Binder design against a LAGLIDADG homing endonuclease

The target is a LAGLIDADG homing endonuclease from Thanatephorus cucumeris, or possibly one domain of it.

Target sequence: MYFKSYSLFCFTELYELFYTASGKKVVPLNIGELLTPIGLAYWIADDGCFCKSSQRVILCTDSFTLKEVNLLLEALNNKWNLESYRVSKGSGYRIVVPRRSLSILQSLLGPIMPPMMLHKVGL

Starting minibinder: SKEEVKKLINFLFFMEKKFYRFLRKYFKENGKDPDSEESKKFVKKILKLYIEQKNIILKEIKKLLN

Predicted starting complex, target first:
Amino acid sequence: MYFKSYSLFCFTELYELFYTASGKKVVPLNIGELLTPIGLAYWIADDGCFCKSSQRVILCTDSFTLKEVNLLLEALNNKWNLESYRVSKGSGYRIVVPRRSLSILQSLLGPIMPPMMLHKVGL
Amino acid sequence: SKEEVKKLINFLFFMEKKFYRFLRKYFKENGKDPDSEESKKFVKKILKLYIEQKNIILKEIKKLLN
Repeated sequence: MYFKSYSLFCFTELYELFYTASGKKVVPLNIGELLTPIGLAYWIADDGCFCKSSQRVILCTDSFTLKEVNLLLEALNNKWNLESYRVSKGSGYRIVVPRRSLSILQSLLGPIMPPMMLHKVGL
Repeated sequence: SKEEVKKLINFLFFMEKKFYRFLRKYFKENGKDPDSEESKKFVKKILKLYIEQKNIILKEIKKLLN
């Protein structure tokens, strides 16, 4: 039904093509006022990775400019005290929520993340 | 300004992409029956939570267009 429907197929393909073709900067200057715990949860669910050995959450930001990465870091750290930092990966950057802040991130997102995605924040 | 509105629209679409990719993964990876009452209730709950994020962004867009 839903995965066979014209609207779902067209929606997914067009959405991804439109976004890729635009190649646009997506991080607004005031992201700290706009991003909510729910928004962060879906961002981590799609682009996040939990490293079991280091107990860190890594957010893939390879397509972002340095300015955009820094705006996101300021938002995460000012809003939620995550002490997140930037790391270089190839020609781009990633954002890391360190082990010392994992419990803060879990308390923030655990109540709202779908059960199947809790592993993205080490739960 | 016009550039600020464009960035907010881009951010809105970016967040919608995250939401729809999550739903796609949910049904594909969990083998859920999309017609079950459990699945319908889950989608309704998740959509309601996402609308809160969307409305915050839309409110900022409206503010800049005034």

All structures here are computed, and every verdict on binding is a prediction from the modeled interface, not a measurement.

Round 1. K7E changes a first-helix lysine that only grazes target Lys25 and Val26, and Y50F a second-helix tyrosine resting on target Tyr42. The pair is predicted to improve binding and becomes the baseline. The binder shifts, Glu7 forms a salt bridge with target Lys25, and Phe50 still meets Tyr42. Replacing a like charge with an opposite one may help, but neither swap is tested alone.

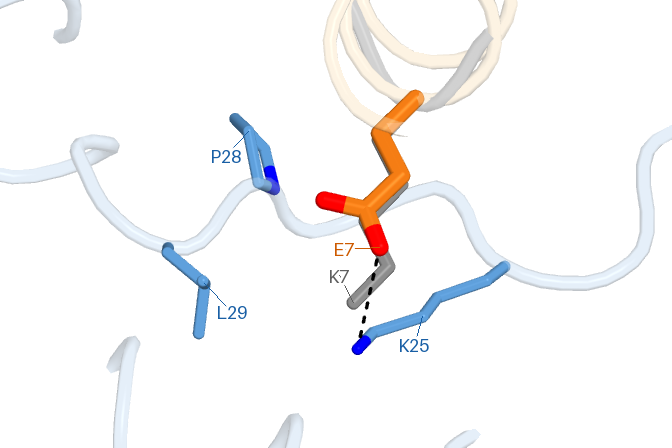
K7E near target Lys25, Pro28 and Leu29, with the old binder laid onto the new pose, the old side chain gray, the new one orange and target residues blue. Throughout, dashed lines are the polar contacts of just the one model drawn; the description keeps to bonds found in a majority of the models.

Round 2. K18M replaces a first-helix lysine that lies against target Tyr42, Trp43 and Asp46 and forms salt bridges with Asp46 and Asp47. Predicted binding is about the same, so the baseline stays. Met18 keeps the packing without the salt bridges, while the binder shifts and rearranges its contacts around the target's Lys25 loop. The long nonpolar stem of lysine may matter more here than its charge.

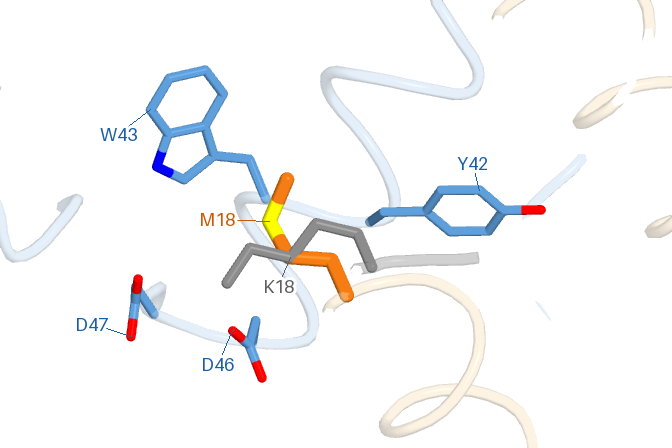
K18M beside target Tyr42, Trp43, Asp46 and Asp47.

Round 3. K6F and L12V both fall in the first helix, where Lys6 brushes target Ala21 and Leu12 has no lasting target contact. The variant is a poorer predicted binder and is set aside. Neither new residue engages the target, and the binder loses Glu7's salt bridge and Lys18's contact with Trp43. The cost may be indirect, perhaps because valine suits a helix less well than leucine.

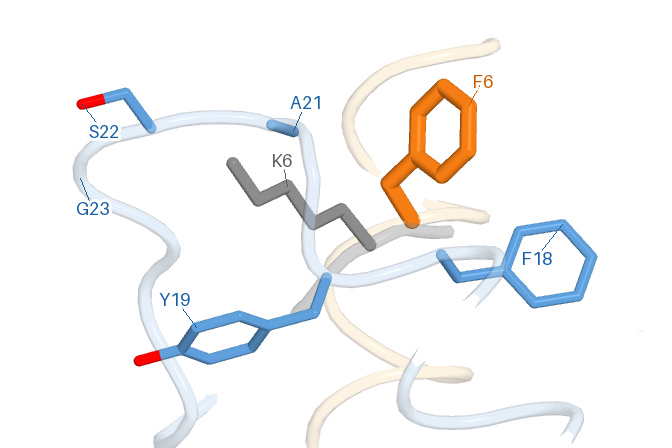
K6F near target Phe18, Tyr19, Ala21, Ser22 and Gly23.

Round 4. L12E and E16N in the first helix come with K54T in the second, all at positions with no steady hold on the target. Together they are predicted to impair binding severely, leaving no reliable bound arrangement. Interface contacts do not explain this. Asparagine and threonine are relatively poor helix formers, and Leu12 may support the binder's own fold.

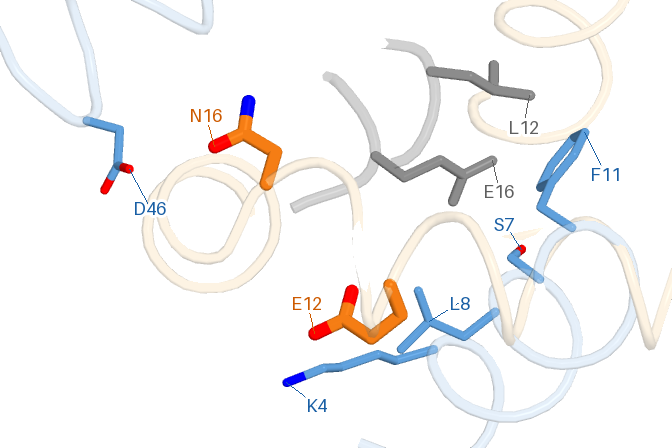
L12E and E16N laid onto the earlier pose, with target Lys4, Ser7, Leu8, Phe11 and Asp46.

Round 5. E7D shortens the acid that rests on target Lys25 and pairs with its charge. The swap is computed to be roughly neutral, and Glu7 stays. The binder shifts, and Asp7 merely grazes target Pro28. The salt bridge therefore seems dispensable, so the gain in round 1 may owe more to removing the lysine or to Y50F.

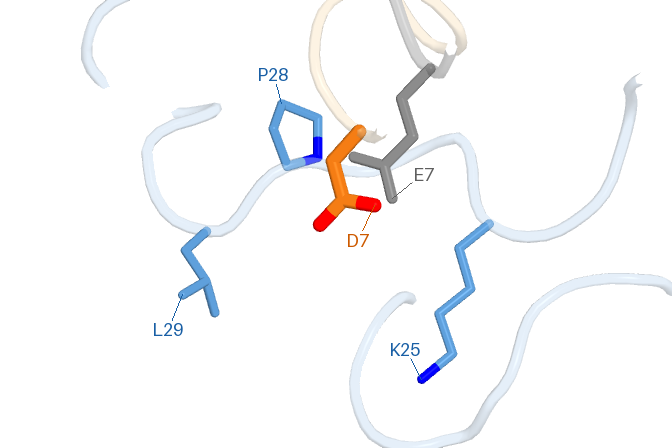
E7D near target Lys25, Pro28 and Leu29.

Round 6. K18N puts a short amide in place of the lysine spanning target Tyr42, Trp43, Asp46 and Asp47. The result is expected to be a much weaker binder, and it cannot be placed on the target with confidence. Since uncharged methionine is tolerated, lost charge alone is an unlikely cause. Asparagine probably lacks the reach and nonpolar surface to cover the aromatic rings.

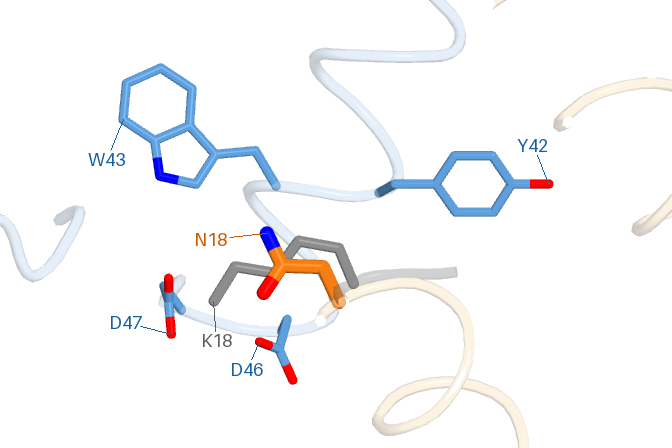
K18N with target Tyr42, Trp43, Asp46 and Asp47.

Round 7. Q53Y replaces a second-helix glutamine that hydrogen bonds to the backbone of target Leu34 and Thr36, also bonds to Thr36 itself, and nestles against Gly39. This is computed to be strongly unfavorable, and no dependable complex emerges. A tyrosine ring is probably too bulky so near the target's main chain, and it cannot both donate and accept hydrogen bonds in the same geometry as the amide.

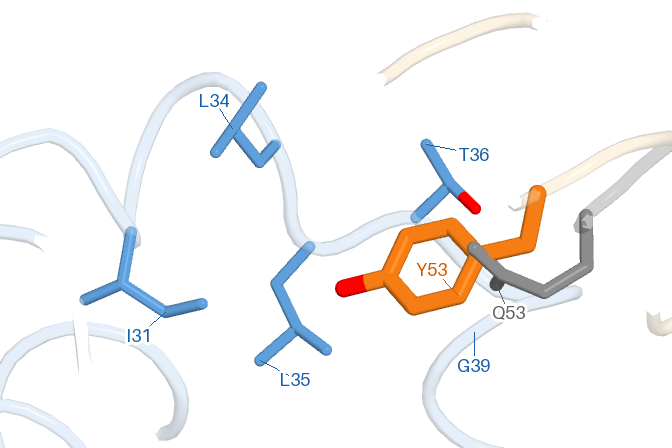
Q53Y beside target Ile31, Leu34, Leu35, Thr36 and Gly39.

Round 8. M15Q, R21Y and L58F come together. In the first helix, Met15 covers target Gly39 and Trp43 and Arg21 forms a salt bridge with Asp46, while second-helix Leu58 has no regular target partner. The combination is a far poorer predicted binder, with no trustworthy placement. A polar amide on a nonpolar patch and the loss of a charge pair are both plausible causes, but they cannot be separated.

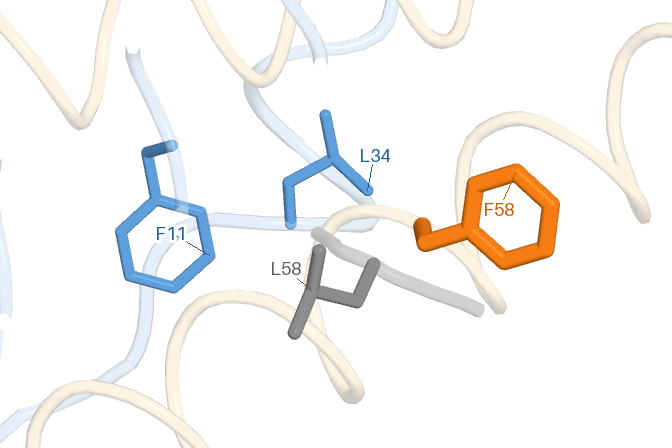
L58F laid onto the earlier pose, with target Phe11 and Leu34.

Round 9. F14Y adds a hydroxyl to the first-helix ring that sits among target Val26, Trp43 and Phe64. This small addition is predicted to impair binding greatly, and the binding mode becomes uncertain. The pocket is likely too snug or too nonpolar for a hydroxyl, which would give up water without finding a suitable partner.

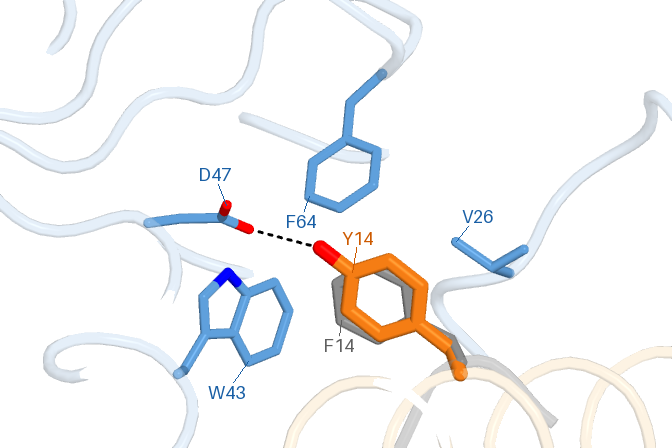
F14Y among target Val26, Trp43, Asp47 and Phe64.

Round 10. L8N exchanges a first-helix leucine resting on target Pro28 for a small polar residue. The variant is expected to be a stronger binder and becomes the baseline. Asn8 hydrogen bonds to target Asn30 and touches Leu34. As the binder shifts, its Glu52 and Gln53 reach target Ile38 and its Glu60 meets Glu33. The gain probably reflects both the new hydrogen bond and the closer seating of the second helix.

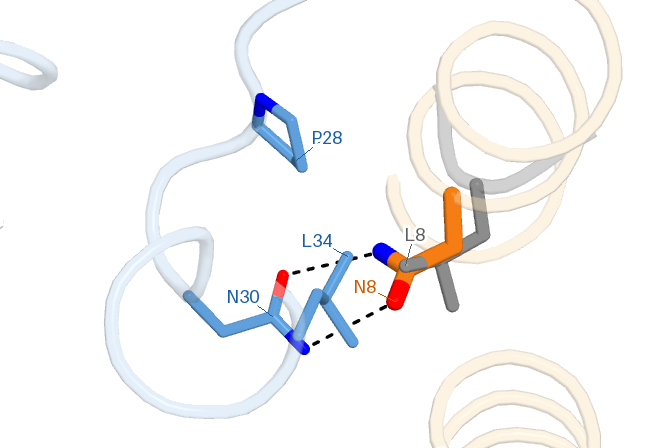
L8N near target Pro28, Asn30 and Leu34.

Round 11. E16A in the first helix joins K54L and N55D in the second, none of them at a position in steady contact with the target. The set is computed to be favorable, and all three swaps enter the baseline. The new residues also stay clear of the target, and Gln53 loses its contact with Ile38, so the contacts do not explain the gain. Alanine and leucine may favor the helices more than the asparagine and threonine tried at 16 and 54 in round 4.

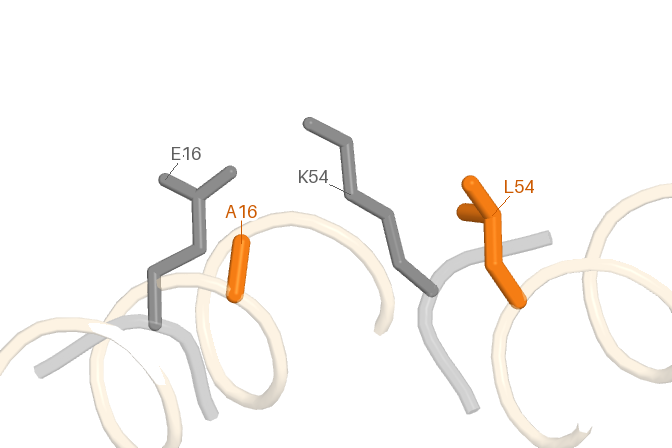
E16A and K54L, with no target residue close enough to be drawn.

Round 12. N10M, F14M and Q53F alter both helices. Asn10 hydrogen bonds to the backbone of target Lys25 and touches Val26, Phe14 fills the pocket by Trp43, and Gln53 bonds to the main chain from Leu34 to Gly39. The trio is expected to bind far more weakly, and it finds no convincing position. No single swap can be blamed, though the result fits the earlier sensitivity of positions 14 and 53.

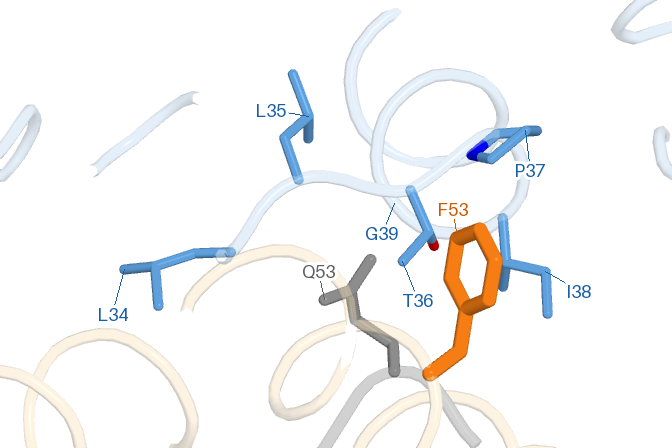
Q53F laid onto the earlier pose, with target Leu34, Leu35, Thr36, Pro37, Ile38 and Gly39.

Round 13. Y20E replaces a first-helix tyrosine that has no persistent target contact in the baseline. The swap is computed to be highly unfavorable. Glu20 touches target Leu8 and binder Asn10 gains a hydrogen bond to target Ser22, while binder Lys18 leaves Trp43. An acid beside leucine is a poor match, but these modest changes do not fully explain so large a drop.

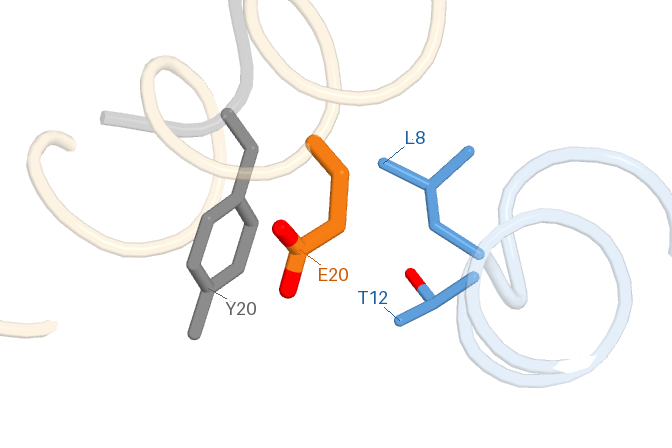
Y20E near target Leu8 and Thr12.

Round 14. K6F, F13W and R21H all lie along the first helix. Lys6 is free of the target, Phe13 leans on target Phe18, and Arg21 pairs with Asp46. The variant is a much poorer predicted binder. In a shifted complex, Phe6 takes over the contact with Phe18, Trp13 meets target Phe11 and Tyr15, and Asn10 leaves Val26. His21 touches Asp46 without a salt bridge. The new aromatic contacts apparently do not make up for what is disturbed.

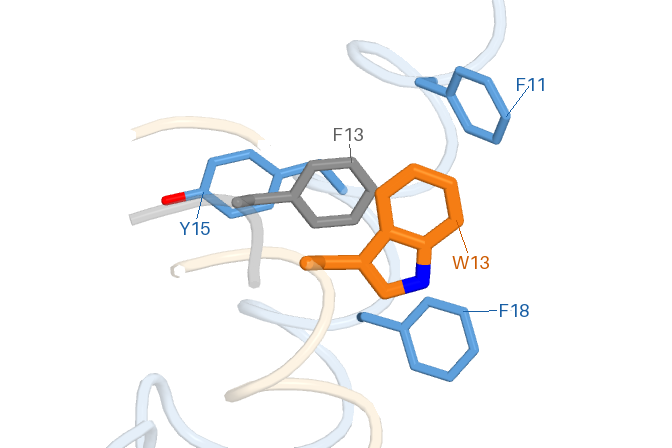
F13W near target Phe11, Tyr15 and Phe18.

Round 15. I9F and F11V in the first helix are combined with I56Y in the second. Ile9 makes no steady target contact, Phe11 sits among target Pro28, Ile31, Leu34, Leu35 and Trp43, and Ile56 rests on Leu34 and Thr36. The swaps are predicted to impair binding sharply, with no credible docked arrangement. Valine probably underfills the Phe11 pocket, although the two added rings could also contribute.

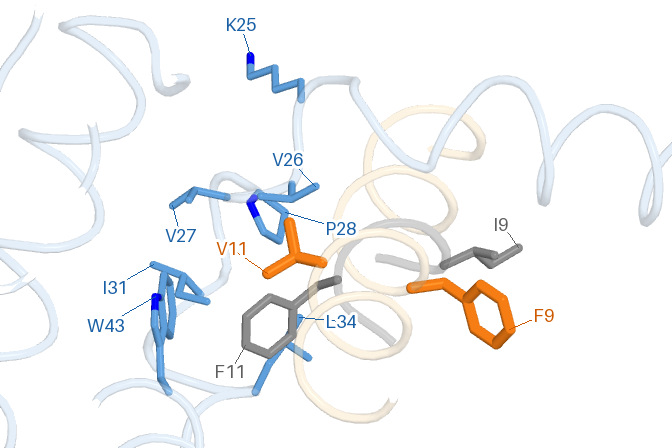
F11V and I9F laid onto the earlier pose, with target Lys25, Val26, Val27, Pro28, Ile31, Leu34 and Trp43.

Round 16. F22M and Y26L remove neighboring rings late in the first helix. Phe22 contacts target Tyr42, Pro114, Met116 and Met117, and Tyr26 lies on Met116. The pair is expected to give a far weaker binder, and its placement is unresolved. Both replacements are hydrophobic, which suggests that this patch needs the breadth of an aromatic ring at one position at least.

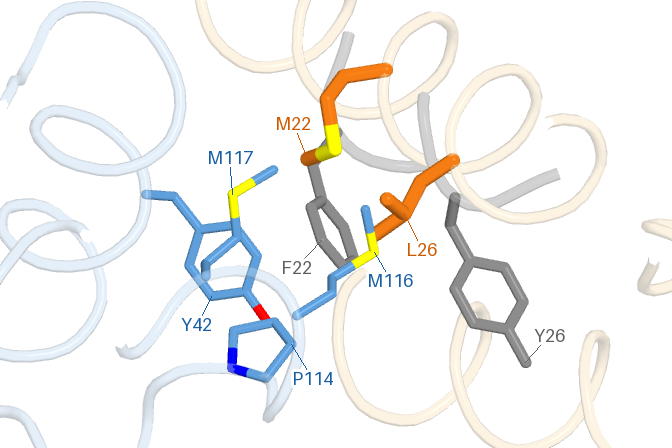
F22M and Y26L laid onto the earlier pose, with target Tyr42, Pro114, Met116 and Met117.

Round 17. E29L changes a glutamate near the end of the first helix that only skims target Met116. It is computed to be very unfavorable. Leu29 makes no lasting contact with the target, and the contacts offer no explanation for a loss this large.

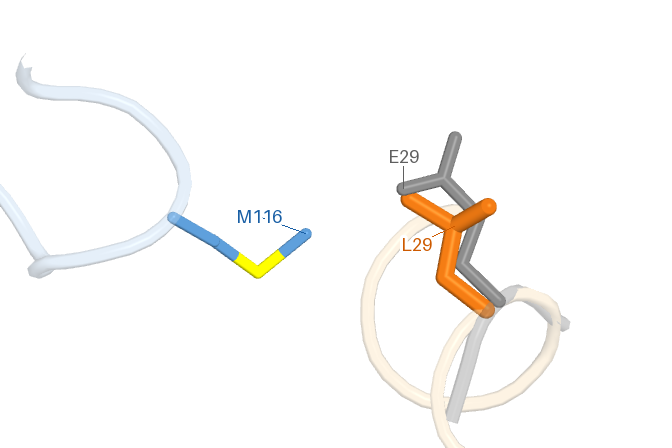
E29L near target Met116, with the old binder laid onto the new pose.

Round 18. F19I replaces the first-helix ring lying against target Ile38 and Tyr42. The variant is a far poorer predicted binder and has no well-defined seat on the target. Isoleucine is nonpolar too, but its shorter, branched shape probably cannot cover the same surface.

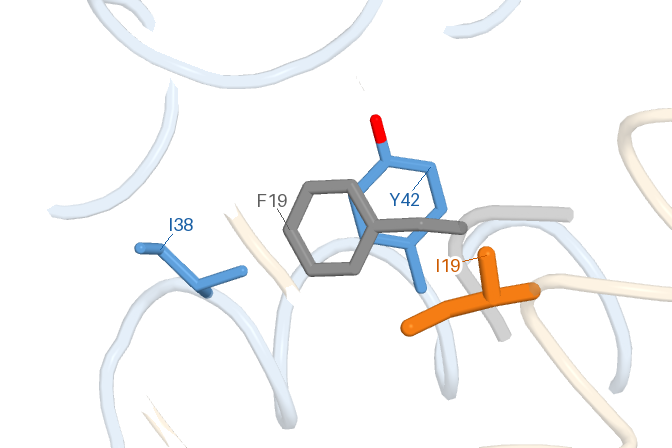
F19I beside target Ile38 and Tyr42.

Round 19. K6R exchanges one positive residue for another early in the first helix, where Lys6 has no steady target contact. Predicted binding is essentially unchanged, and Lys6 is kept. Arg6 also stays off the target, as might be expected of a conservative swap outside the interface.

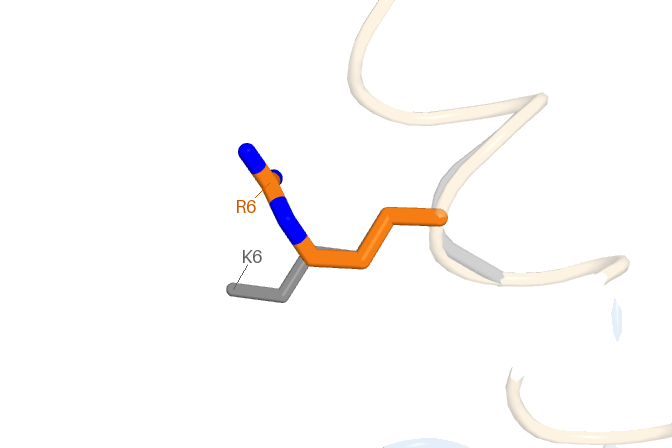
K6R with the old binder laid onto the new pose and no target residue close enough to be drawn.

The best design is the baseline from round 11, carrying K7E, L8N, E16A, Y50F, K54L and N55D. It is expected to be a much stronger binder than the starting design, and its interface is modeled with confidence.

Final sequence: SKEEVKENINFLFFMAKKFYRFLRKYFKENGKDPDSEESKKFVKKILKLFIEQLDIILKEIKKLLN

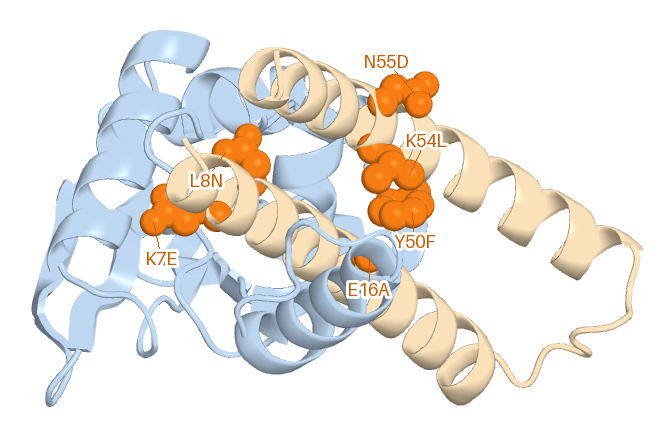
The final complex, with the target pale blue, the binder pale orange and the side chains that differ from the start as orange spheres.

Against this target, the predictions favor a nonpolar first-helix face covering target Tyr42, Trp43 and their neighbors. Single swaps support phenylalanine at binder positions 14 and 19, where a hydroxyl and a branched aliphatic side chain, respectively, are costly. Position 18 needs a long side chain, with lysine and methionine performing alike. Binder Phe11, Met15, Phe22 and Tyr26 extend this face, and Arg21 pairs with target Asp46. These are worth keeping, though the evidence for them comes only from combined swaps.

Around that face, the predictions favor well-placed amides: binder Gln53 against the target backbone near Thr36, and binder Asn8 beside target Asn30. Either acid serves at position 7, with no apparent need for its salt bridge. They disfavor rings at 53, a short polar residue at 18, and the swaps Y20E and E29L. Those last two, along with the gain from the swaps at 16, 54 and 55, suggest that positions with little target contact can still move predicted binding and should not be assumed free to change.